The target is an Ig-like domain-containing protein from Epibacterium ulvae.

Target sequence: MKKLFLATVLVISSVAAAQSETYRCKFHDPGRYNTIPKEVLVKVAPNNAGAEVVDPILLSERQAPKAARFVDNNSKLLRVRWRVDGATFRGGAKSDMDFSMVYRKARNRASITLTIANFDNTDSGTGHCVLE

Starting antibody Fv, numbered sequentially along each chain: VH: QVQLTESGPGLVAPSQSLSITCTVSGFSLTDYSVHWVRQPPGKGLEWLVVIRTTGNTYYNSALKSRLSISKDNSKSQVFLKMNSLQTDDTAMYYCARKDLTLYWGQGTTLTVSS VL: DIELTQSPATLSVTPGDSVSLSCRASQSVSFFLHWYQQKSHESPRLLIKYAKALESGIPSRFSGSGSGTDFTLSINSVETEDFGMYFCQQQDELPLTFGGGTKLEIK

This is the structural model for those sequences.
């Protein structure tokens, strides 16, 4: 009985790596179309049960914090996708903005891409994150 | 539901040491960091220290020589110790869970007086 | 350390007035600026997070604006329960720092 209980504790210890994590990611270049945010905050819930995102565009559109549409967080990578719904562009046009970010933990390198619903083009940038 | 409850001695003589315990419920200390903040009567808020999920700490540099923080994850308790108390250490002491922002306890009063 | 300077120190108003409270940071804090209300003998209550995001359960008469170094908390049509102290707090870097506060009091 006590030995079986010890084995259960070891399994619980391996799950402890799935704690809540908050990443501050800074991107150095606003992109070709000036749409890449300078900084993005990503909170991954305990046990990888989802993520929330805060960025300047979400804040201006009164949509922050935003639940991520996708999160995959492991020892090597953090992948997060989120949408700004109906973002306002120059001239008053509204369109959805779909962001995808990949953070490569070993090299401290983040990549972000943007697809805008009414545009054929994408935008992109690179940066790094700090675990807060 | 998330709760943080501070408990401490209430009244302490100058030059003695403070020990305040923050007992948490509704979350695990392996999942969230805990901060300490104090507020002297009628004055502003002063940040003291954080203990992170890993046990890593960062102290307010003005108080670092007198502060220590530790925790017991299994007991859901965070411990703040401050040495060489003076009357200007009289304040309300809060612990707070850091998620996106701070979630505050109710605080406990420390009075340092002869 | 990042200093936060709040102005005015005191606002005396009649219920129904609209007010704006200022917070200035000594260096850019990006959007990492929060607003709290504190009533006597209570812990701080979060109102606005990340400069502009209304905390759940906070009345819509509260709003926040600004970025970088200059931030504003606005209260549209002050109610009697709104009197008390208001603090800004930056979360851009450690140590976390707080403004000196604005007291909102009845005229």
């Amino acid at each position: 009985m006590k030995k079986l209980f010890l084995a259960t504790v070891l399994v619980i210890s391996s799950v402890a790596a799935a704690q809540s994590e908050t990443y501050r990611c800074k991107f150095h270049d606003p992109g070709r179309y000036n749409t890449i945010p300078k900084e993005v905050l990503v909170k991954v819930a305990p046990n990888n049960a989802g993520a929330e995102v805060v960025d300047p565009i979400l804040l201006s559109e009164r949509q922050a914090p935003k639940a991520a549409r996708f999160v995959d967080n492991n020892s090597k990578l953090l992948r997060v996708r989120w949408r700004v719904d109906g973002a306002t562009f120059r001239g008053g046009a509204k369109s959805d903005m779909d962001f995808s970010m990949v953070y490569r933990k070993a090299r401290n390198r983040a990549s972000i891409t943007l697809t805008i619903a009414n545009f054929d083009n994408t935008d992109s940038g690179t940066g790094h994150c700090v675990l807060e | 539901q998330v709760q943080l409850t501070e408990s401490g001695p209430g009244l302490v003589a100058p030059s003695q040491s403070l020990s305040i315990t923050c007992t948490v419920s509704g979350f695990s200390l392996t999942d969230y960091s805990v901060h300490w903040v104090r507020q002297p009567p009628g004055k502003g808020l002063e940040w003291l220290v954080v203990i992170r999920t890993t046990g890593n700490t960062y102290y307010n540099s003005a108080l670092k020589s007198r502060l220590s923080i530790s925790k017991d994850n299994s007991k859901s308790q965070v411990f703040l110790k401050m040495n060489s108390l003076q009357t200007d250490d009289t304040a309300m002491y809060y612990c707070a869970r850091k998620d996106l922002t701070l979630y505050w306890g109710q605080g406990t009063t420390l009075t340092v007086s002869s | 350390d990042i200093e936060l300077t709040q102005s005015p120190a005191t606002l005396s108003v009649t219920p129904g007035d609209s007010v704006s409270l200022s917070c200035r940071a000594s260096q850019s804090v990006s959007f990492f600026l929060h607003w709290y209300q504190q009533k006597s003998h209570e812990s701080p209550r979060l109102l606005i997070k990340y400069a502009k995001a209304l905390e759940s359960g906070i009345p819509s008469r509260f709003s926040g604006s600004g970025s970088g170094t200059d931030f504003t908390l606005s209260i549209n049509s002050v109610e009697t329960e709104d009197f008390g102290m208001y603090f800004c707090q930056q979360q851009d870097e450690l140590p976390l720092t707080f403004g000196g506060g604005t007291k909102l009091e009845i005229k």

All structures and binding effects described here were computed, not measured.

## Step 1: Heavy-chain 31 and light-chain 32

The first step changed heavy-chain Asp31 to Thr and light-chain Phe32 to Lys, both in CDR1 loops. Asp31 had rested against the target's Pro46, and Phe32 against its Arg24, Glu39 and Leu41.

Relative to the starting design, the pair was predicted to strengthen the interaction, and the variant became the working design. Thr31 kept Pro46, reached Gln19 and formed a backbone-to-backbone hydrogen bond with the target's Ser20. Lys32 made a salt bridge to Glu39, though its positive charge sat near Arg24. Either new polar contact could have helped.

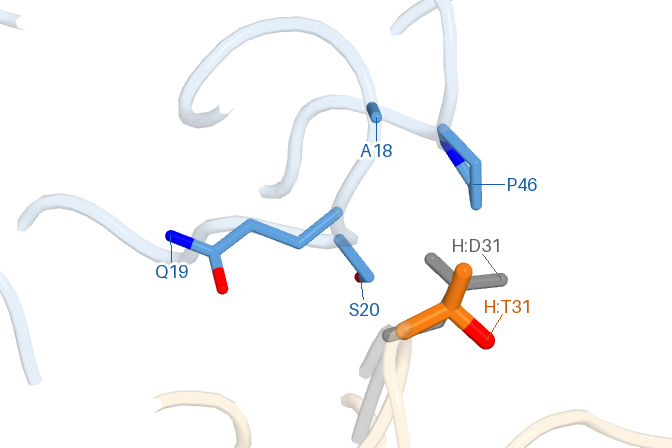
Heavy-chain Asp31 to Thr near target Gln19, Ser20 and Pro46, with the old side chain gray, the new one orange and the target's residues blue. Throughout, dashed lines are the polar contacts of just the one model drawn; a bond that most other predictions lack is treated as absent in the text.

## Step 2: Heavy-chain 100, light-chain 32 and 52

Heavy-chain Leu100 went to Gln, light-chain Lys32 to Tyr and light-chain Lys52 to Val. Leu100, in CDR-H3, had touched the target's Lys43 and Pro65. Lys32 had paired with Glu39, and Lys52, in CDR-L2, had leaned on Leu59.

The binder with these mutations was predicted to underperform the working design badly. Tyr32 hydrogen-bonded to Arg24 and Glu39, and Val52 still met Leu59, but Gln100 lost Pro65. Giving up both a salt bridge and a nonpolar contact may have outweighed the new bonds.

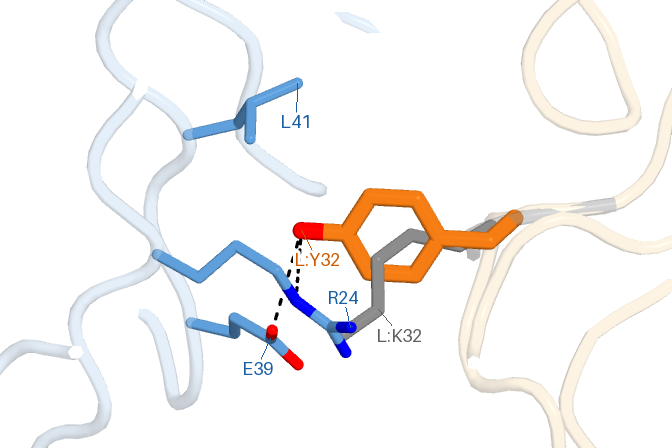
Light-chain Lys32 to Tyr beside target Arg24, Glu39 and Leu41.

## Step 3: Light-chain 32 and 93

This step changed light-chain Lys32 to Asn and light-chain Glu93 to Ser. Lys32 had sat between the target's oppositely charged Arg24 and Glu39, while Glu93, in CDR-L3, had no lasting contact.

The variant was predicted to bind better and became the working design. Asn32 hydrogen-bonded to Glu39, and Ser93 stayed clear of the target. A neutral amide plausibly satisfied Glu39 without repelling Arg24, although removing Glu93's charge may also have mattered.

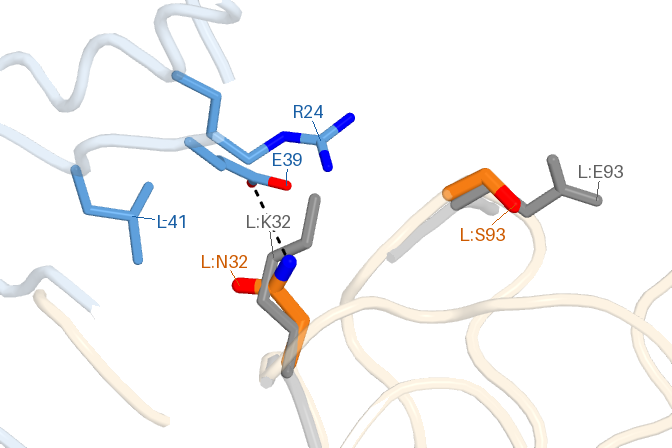
Light-chain Lys32 to Asn and Glu93 to Ser, shown with target Arg24, Glu39 and Leu41.

## Step 4: Light-chain 32 and 53

Light-chain Asn32 went to Tyr and light-chain Ala53 to Ile. Asn32 had bonded to the target's Glu39, and Ala53, in CDR-L2, had only grazed Leu59 and Ala64.

If tested, this variant would be expected to come out far behind the working design. Tyr32 again bonded to Arg24 and Glu39, and Ile53 pressed against Leu59, Ala64 and Pro65. However, heavy-chain Leu100 and light-chain Lys49 both lost Pro65, and light-chain Tyr50 lost Leu59. The added bulk seems to have displaced existing contacts.

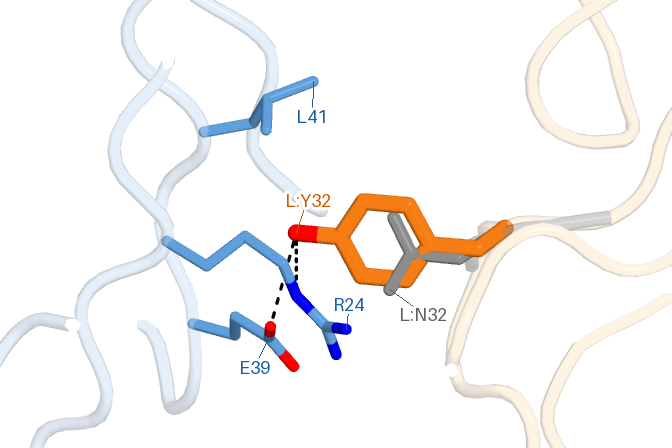
Light-chain Asn32 to Tyr beside target Arg24, Glu39 and Leu41.

## Step 5: Position 31 on both chains

Next came heavy-chain Thr31 to Asn and light-chain Phe31 to Asp. Thr31 had held the target's Ser20 and Pro46. Phe31, in CDR-L1, had covered a largely nonpolar patch of Leu41, Val54, Pro56 and Leu59, along with Glu39 and Asp55.

In the prediction, these mutations rendered the binder far less sticky toward the target, and no reliable binding geometry emerged. Aspartate was a likely culprit, since it would remove the ring and put negative charge near two acidic target residues, but it was not tested alone.

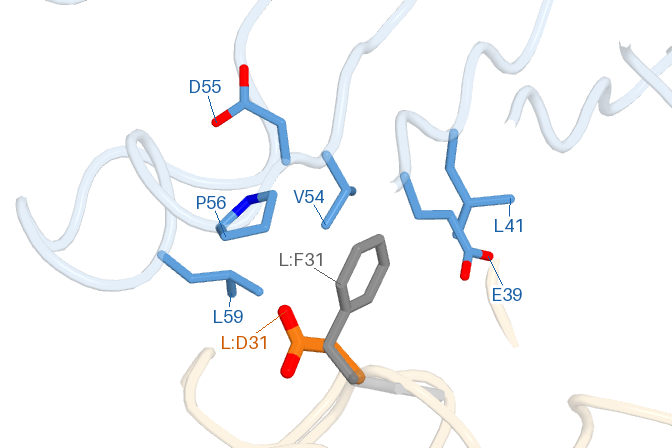
Light-chain Phe31 to Asp, laid onto the earlier design's pose, with target Glu39, Leu41, Val54, Asp55, Pro56 and Leu59.

## Step 6: Heavy-chain 32 and light-chain 31

Heavy-chain Tyr32 went to Thr and light-chain Phe31 to Tyr. The tyrosine, in CDR-H1, had lain against the target's Ser20, and the phenylalanine across the nonpolar patch.

Compared with the working design, the computed interaction was much weaker, and the antibody could not be placed with confidence. The patch may have had no room for an extra hydroxyl, or the loss of the heavy-chain ring may have been responsible.

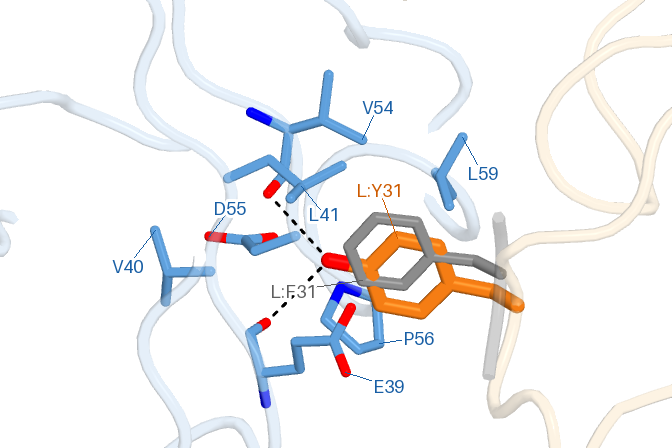
Light-chain Phe31 to Tyr among target Glu39, Leu41, Val54, Pro56 and Leu59.

## Step 7: Heavy-chain 98 and light-chain 31

This step combined heavy-chain Lys98 to Glu with light-chain Phe31 to Trp. Lys98, in CDR-H3, had formed a salt bridge with the target's Glu132, while Phe31 had spanned the patch from Leu41 to Leu59.

The resulting binder was predicted to fall well short of the working design. Trp31 kept most of the old ring's contacts, missing only Asp55, but Glu98 now faced Glu132. Turning attraction into repulsion was the simplest explanation, though the larger ring may have contributed.

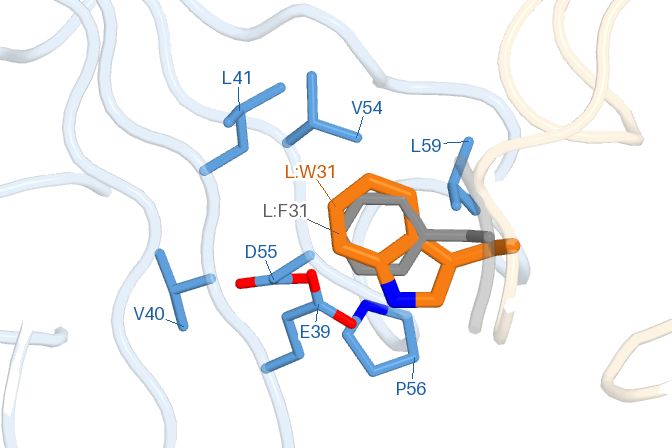
Light-chain Phe31 to Trp among target Glu39, Leu41, Val54, Pro56 and Leu59.

## Step 8: Heavy-chain 53, light-chain 31 and 49

Heavy-chain Thr53 went to Ser, light-chain Phe31 to Ile and light-chain Lys49 to Leu. Thr53, in CDR-H2, had touched the target's Gln19, Phe31 the nonpolar patch, and the framework residue Lys49 Pro65.

This variant was predicted to bind far worse, and its position on the target was uncertain. Branched isoleucine may have been a poor substitute for a flat ring, but there were no dependable contacts to separate the mutations' effects.

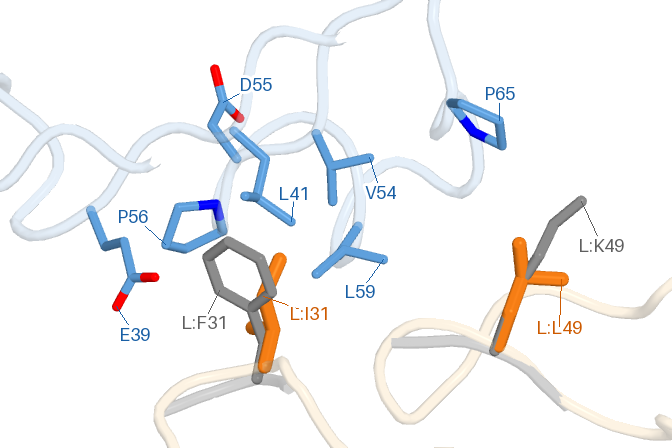
Light-chain Phe31 to Ile and Lys49 to Leu, laid onto the earlier design's pose, with target Leu41, Val54, Pro56, Leu59 and Pro65.

## Step 9: Light-chain 31 and 50

Light-chain Phe31 went to Met and light-chain Tyr50 to Phe. The original rings had shared the target's Leu41, Val54 and Leu59, with Tyr50 reaching them from CDR-L2.

In a test, the pair would be expected to trail the working design by a wide margin. Phe50 kept tyrosine's contacts, but Met31 held only Pro56 and Leu59, and the antibody shifted on the target. A slim, flexible side chain apparently covered the patch less well than phenylalanine.

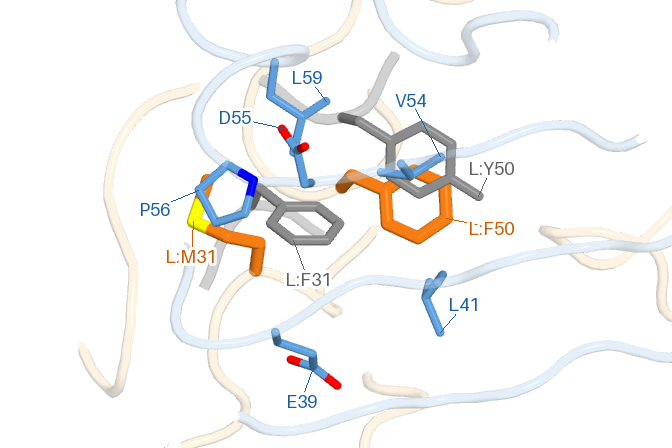
Light-chain Phe31 to Met and Tyr50 to Phe, with target Leu41, Val54, Pro56 and Leu59.

## Step 10: Heavy-chain 31, light-chain 32 and 53

Heavy-chain Thr31 went back to Asp, alongside light-chain Asn32 to Leu and Ala53 to Val. Thr31 had contacted the target's Ser20 and Pro46, Asn32 had bonded to Glu39, and Ala53 had brushed Leu59 and Ala64.

Together they made the modelled binder much less sticky, with no trustworthy structure for the complex. Leucine's side chain could not hydrogen-bond to Glu39, which offered one possible reason, but the other mutations could have shared the blame.

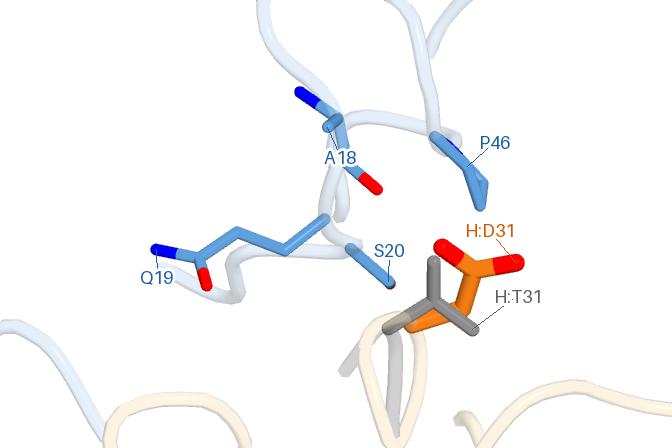
Heavy-chain Thr31 to Asp near target Ala18, Gln19, Ser20 and Pro46.

## Step 11: Heavy-chain 100 and light-chain 31

Heavy-chain Leu100 went to Arg and light-chain Phe31 to Met. Leu100 had nestled against the target's Lys43 and Pro65, and Phe31 against the nonpolar patch.

Relative to the working design, the predicted interaction weakened sharply, and the binding arrangement was unresolved. Arginine would bring positive charge toward Lys43, perhaps compounding the thinner coverage that Met31 gave in step 9.

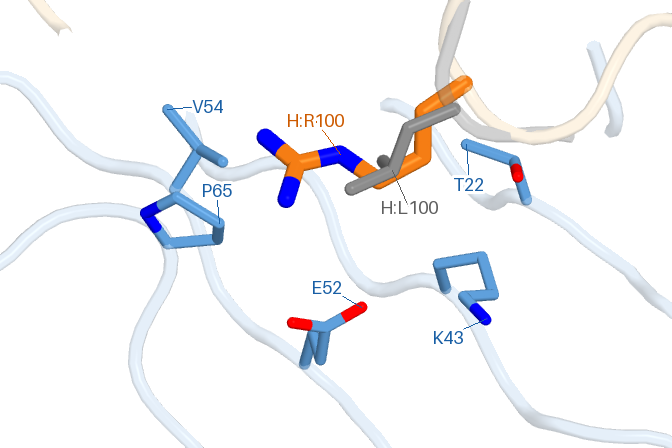
Heavy-chain Leu100 to Arg, laid onto the earlier design's pose, with target Lys43, Glu52, Val54 and Pro65.

## Step 12: Heavy-chain 31 and 100

This step changed heavy-chain Thr31 to Asp and heavy-chain Leu100 to Phe. Thr31 had met the target's Ser20 and Pro46, and Leu100 its Lys43 and Pro65.

The binder carrying both was predicted to do far worse than the working design. Asp31 kept threonine's contacts, and Phe100 added Glu52 and Val54, while light-chain Lys49 lost Pro65 and light-chain Lys52 lost Leu59. The ring may have crowded the light chain away, but the contacts did not clearly explain so large a drop.

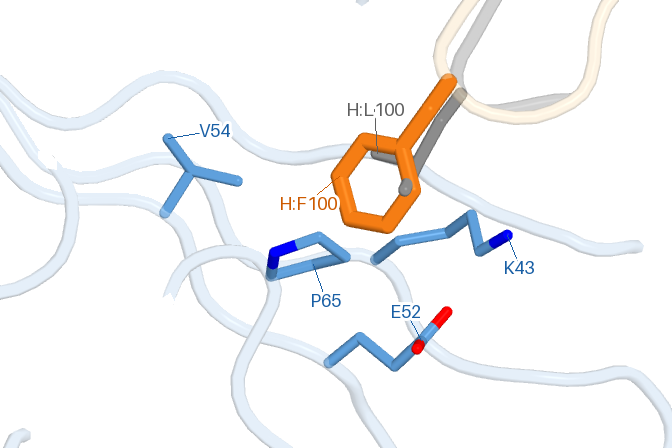
Heavy-chain Leu100 to Phe beside target Lys43, Glu52, Val54 and Pro65.

## Step 13: Heavy-chain 30 and 31, light-chain 92

Heavy-chain Thr30 went to Gln, heavy-chain Thr31 to Leu and light-chain Asp92 to Asn. Thr30 had skimmed the target's Gln19, and Thr31 had held Ser20 and Pro46. Asp92, in CDR-L3, had made a salt bridge and a backbone hydrogen bond to Arg24, but lay near the like-charged Glu39.

The variant was predicted to bind more tightly and became the working design. Gln30 remained peripheral, while Leu31 kept Ser20 and Pro46 and added Ala17. Asn92 scarcely reached Arg24, but light-chain Asn32 and the backbone of light-chain Gln91 now bonded to it, and Gln91 also bonded to the target's Glu132. Extra nonpolar contact and less repulsion near Glu39 may have repaid the lost salt bridge.

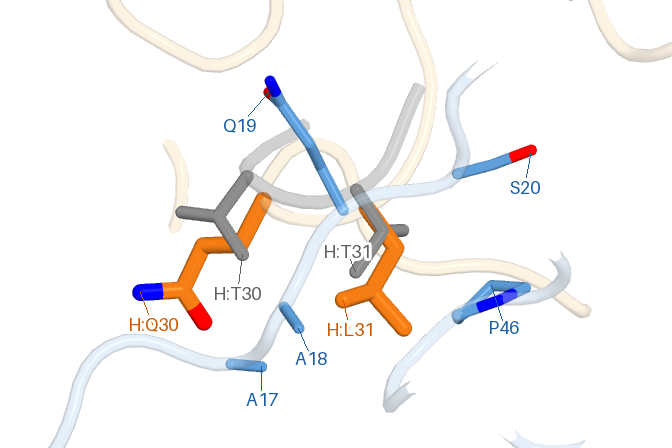
Heavy-chain Thr31 to Leu and Thr30 to Gln near target Ala17, Gln19, Ser20 and Pro46.

## Step 14: Heavy-chain 98 and light-chain 53

Heavy-chain Lys98 went to Ser and light-chain Ala53 to Leu. Lys98 had paired with the target's Glu132, and Ala53 had lightly touched Leu59 and Ala64.

If tested, this variant would be expected to finish far behind the working design. Ser98 made no stable contact. Leu53 settled against Leu59 and Ala64, but heavy-chain Leu100 and light-chain Lys49 lost Pro65, just as with Ile53. Both the missing salt bridge and crowding at position 53 were plausible causes.

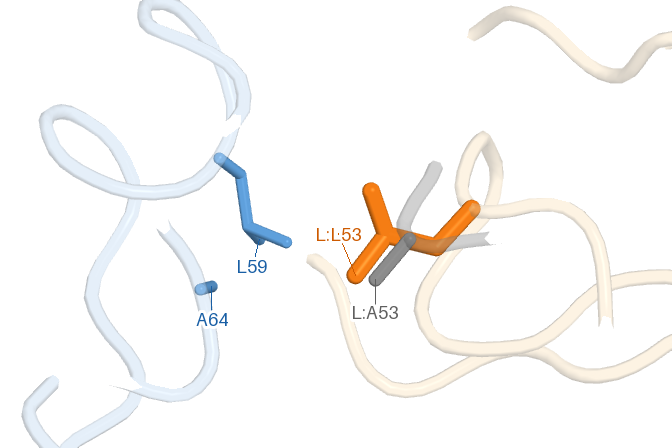
Light-chain Ala53 to Leu beside target Leu59 and Ala64.

## What the predictions favored

The best design came from step 13. It had a confidently modelled interface and was predicted to bind far better than the start. It carried heavy-chain Thr30 to Gln and Asp31 to Leu, plus light-chain Phe32 to Asn, Asp92 to Asn and Glu93 to Ser.

Final sequence: VH: QVQLTESGPGLVAPSQSLSITCTVSGFSLQLYSVHWVRQPPGKGLEWLVVIRTTGNTYYNSALKSRLSISKDNSKSQVFLKMNSLQTDDTAMYYCARKDLTLYWGQGTTLTVSS VL: DIELTQSPATLSVTPGDSVSLSCRASQSVSFNLHWYQQKSHESPRLLIKYAKALESGIPSRFSGSGSGTDFTLSINSVETEDFGMYFCQQQNSLPLTFGGGTKLEIK

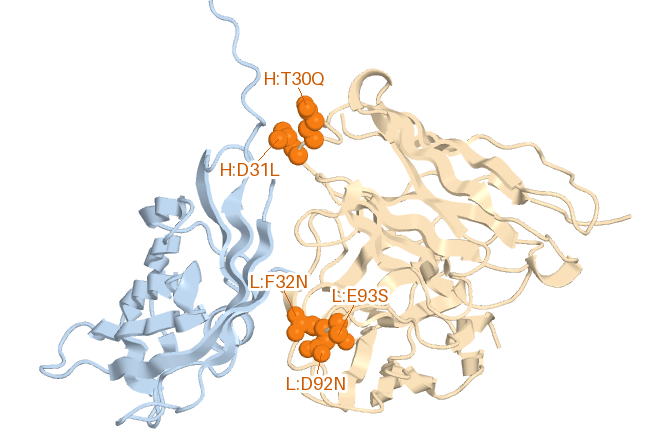
The final complex, with the target pale blue, the binder pale orange and side chains that differ from the start as orange spheres.

Mutations always came in groups, so preferences at single positions remained inferences. On the target's Leu41, Val54, Pro56 and Leu59, the predictions favored light-chain Phe31, supported by Tyr50. Every variant that replaced Phe31 was predicted to bind far worse, even with another aromatic ring.

Around the target's Arg24 and Glu39, they favored neutral amides at light-chain 32, 91 and 92, probably because a charge that attracted one residue repelled the other. Charge suited other sites, with heavy-chain Lys98 facing the target's Glu132 and heavy-chain Asp99 facing its Lys43. Heavy-chain Leu31 fitted against the target's Ala17 and Pro46 while its backbone bonded to Ser20.

The predictions argued against removing Lys98's positive charge, putting Tyr or Leu at light-chain 32, enlarging light-chain Ala53, or exchanging heavy-chain Leu100 for something polar, charged or bulkier. They favored keeping Leu100 and light-chain Lys49 on the target's Pro65, contacts that larger side chains repeatedly seemed to disturb.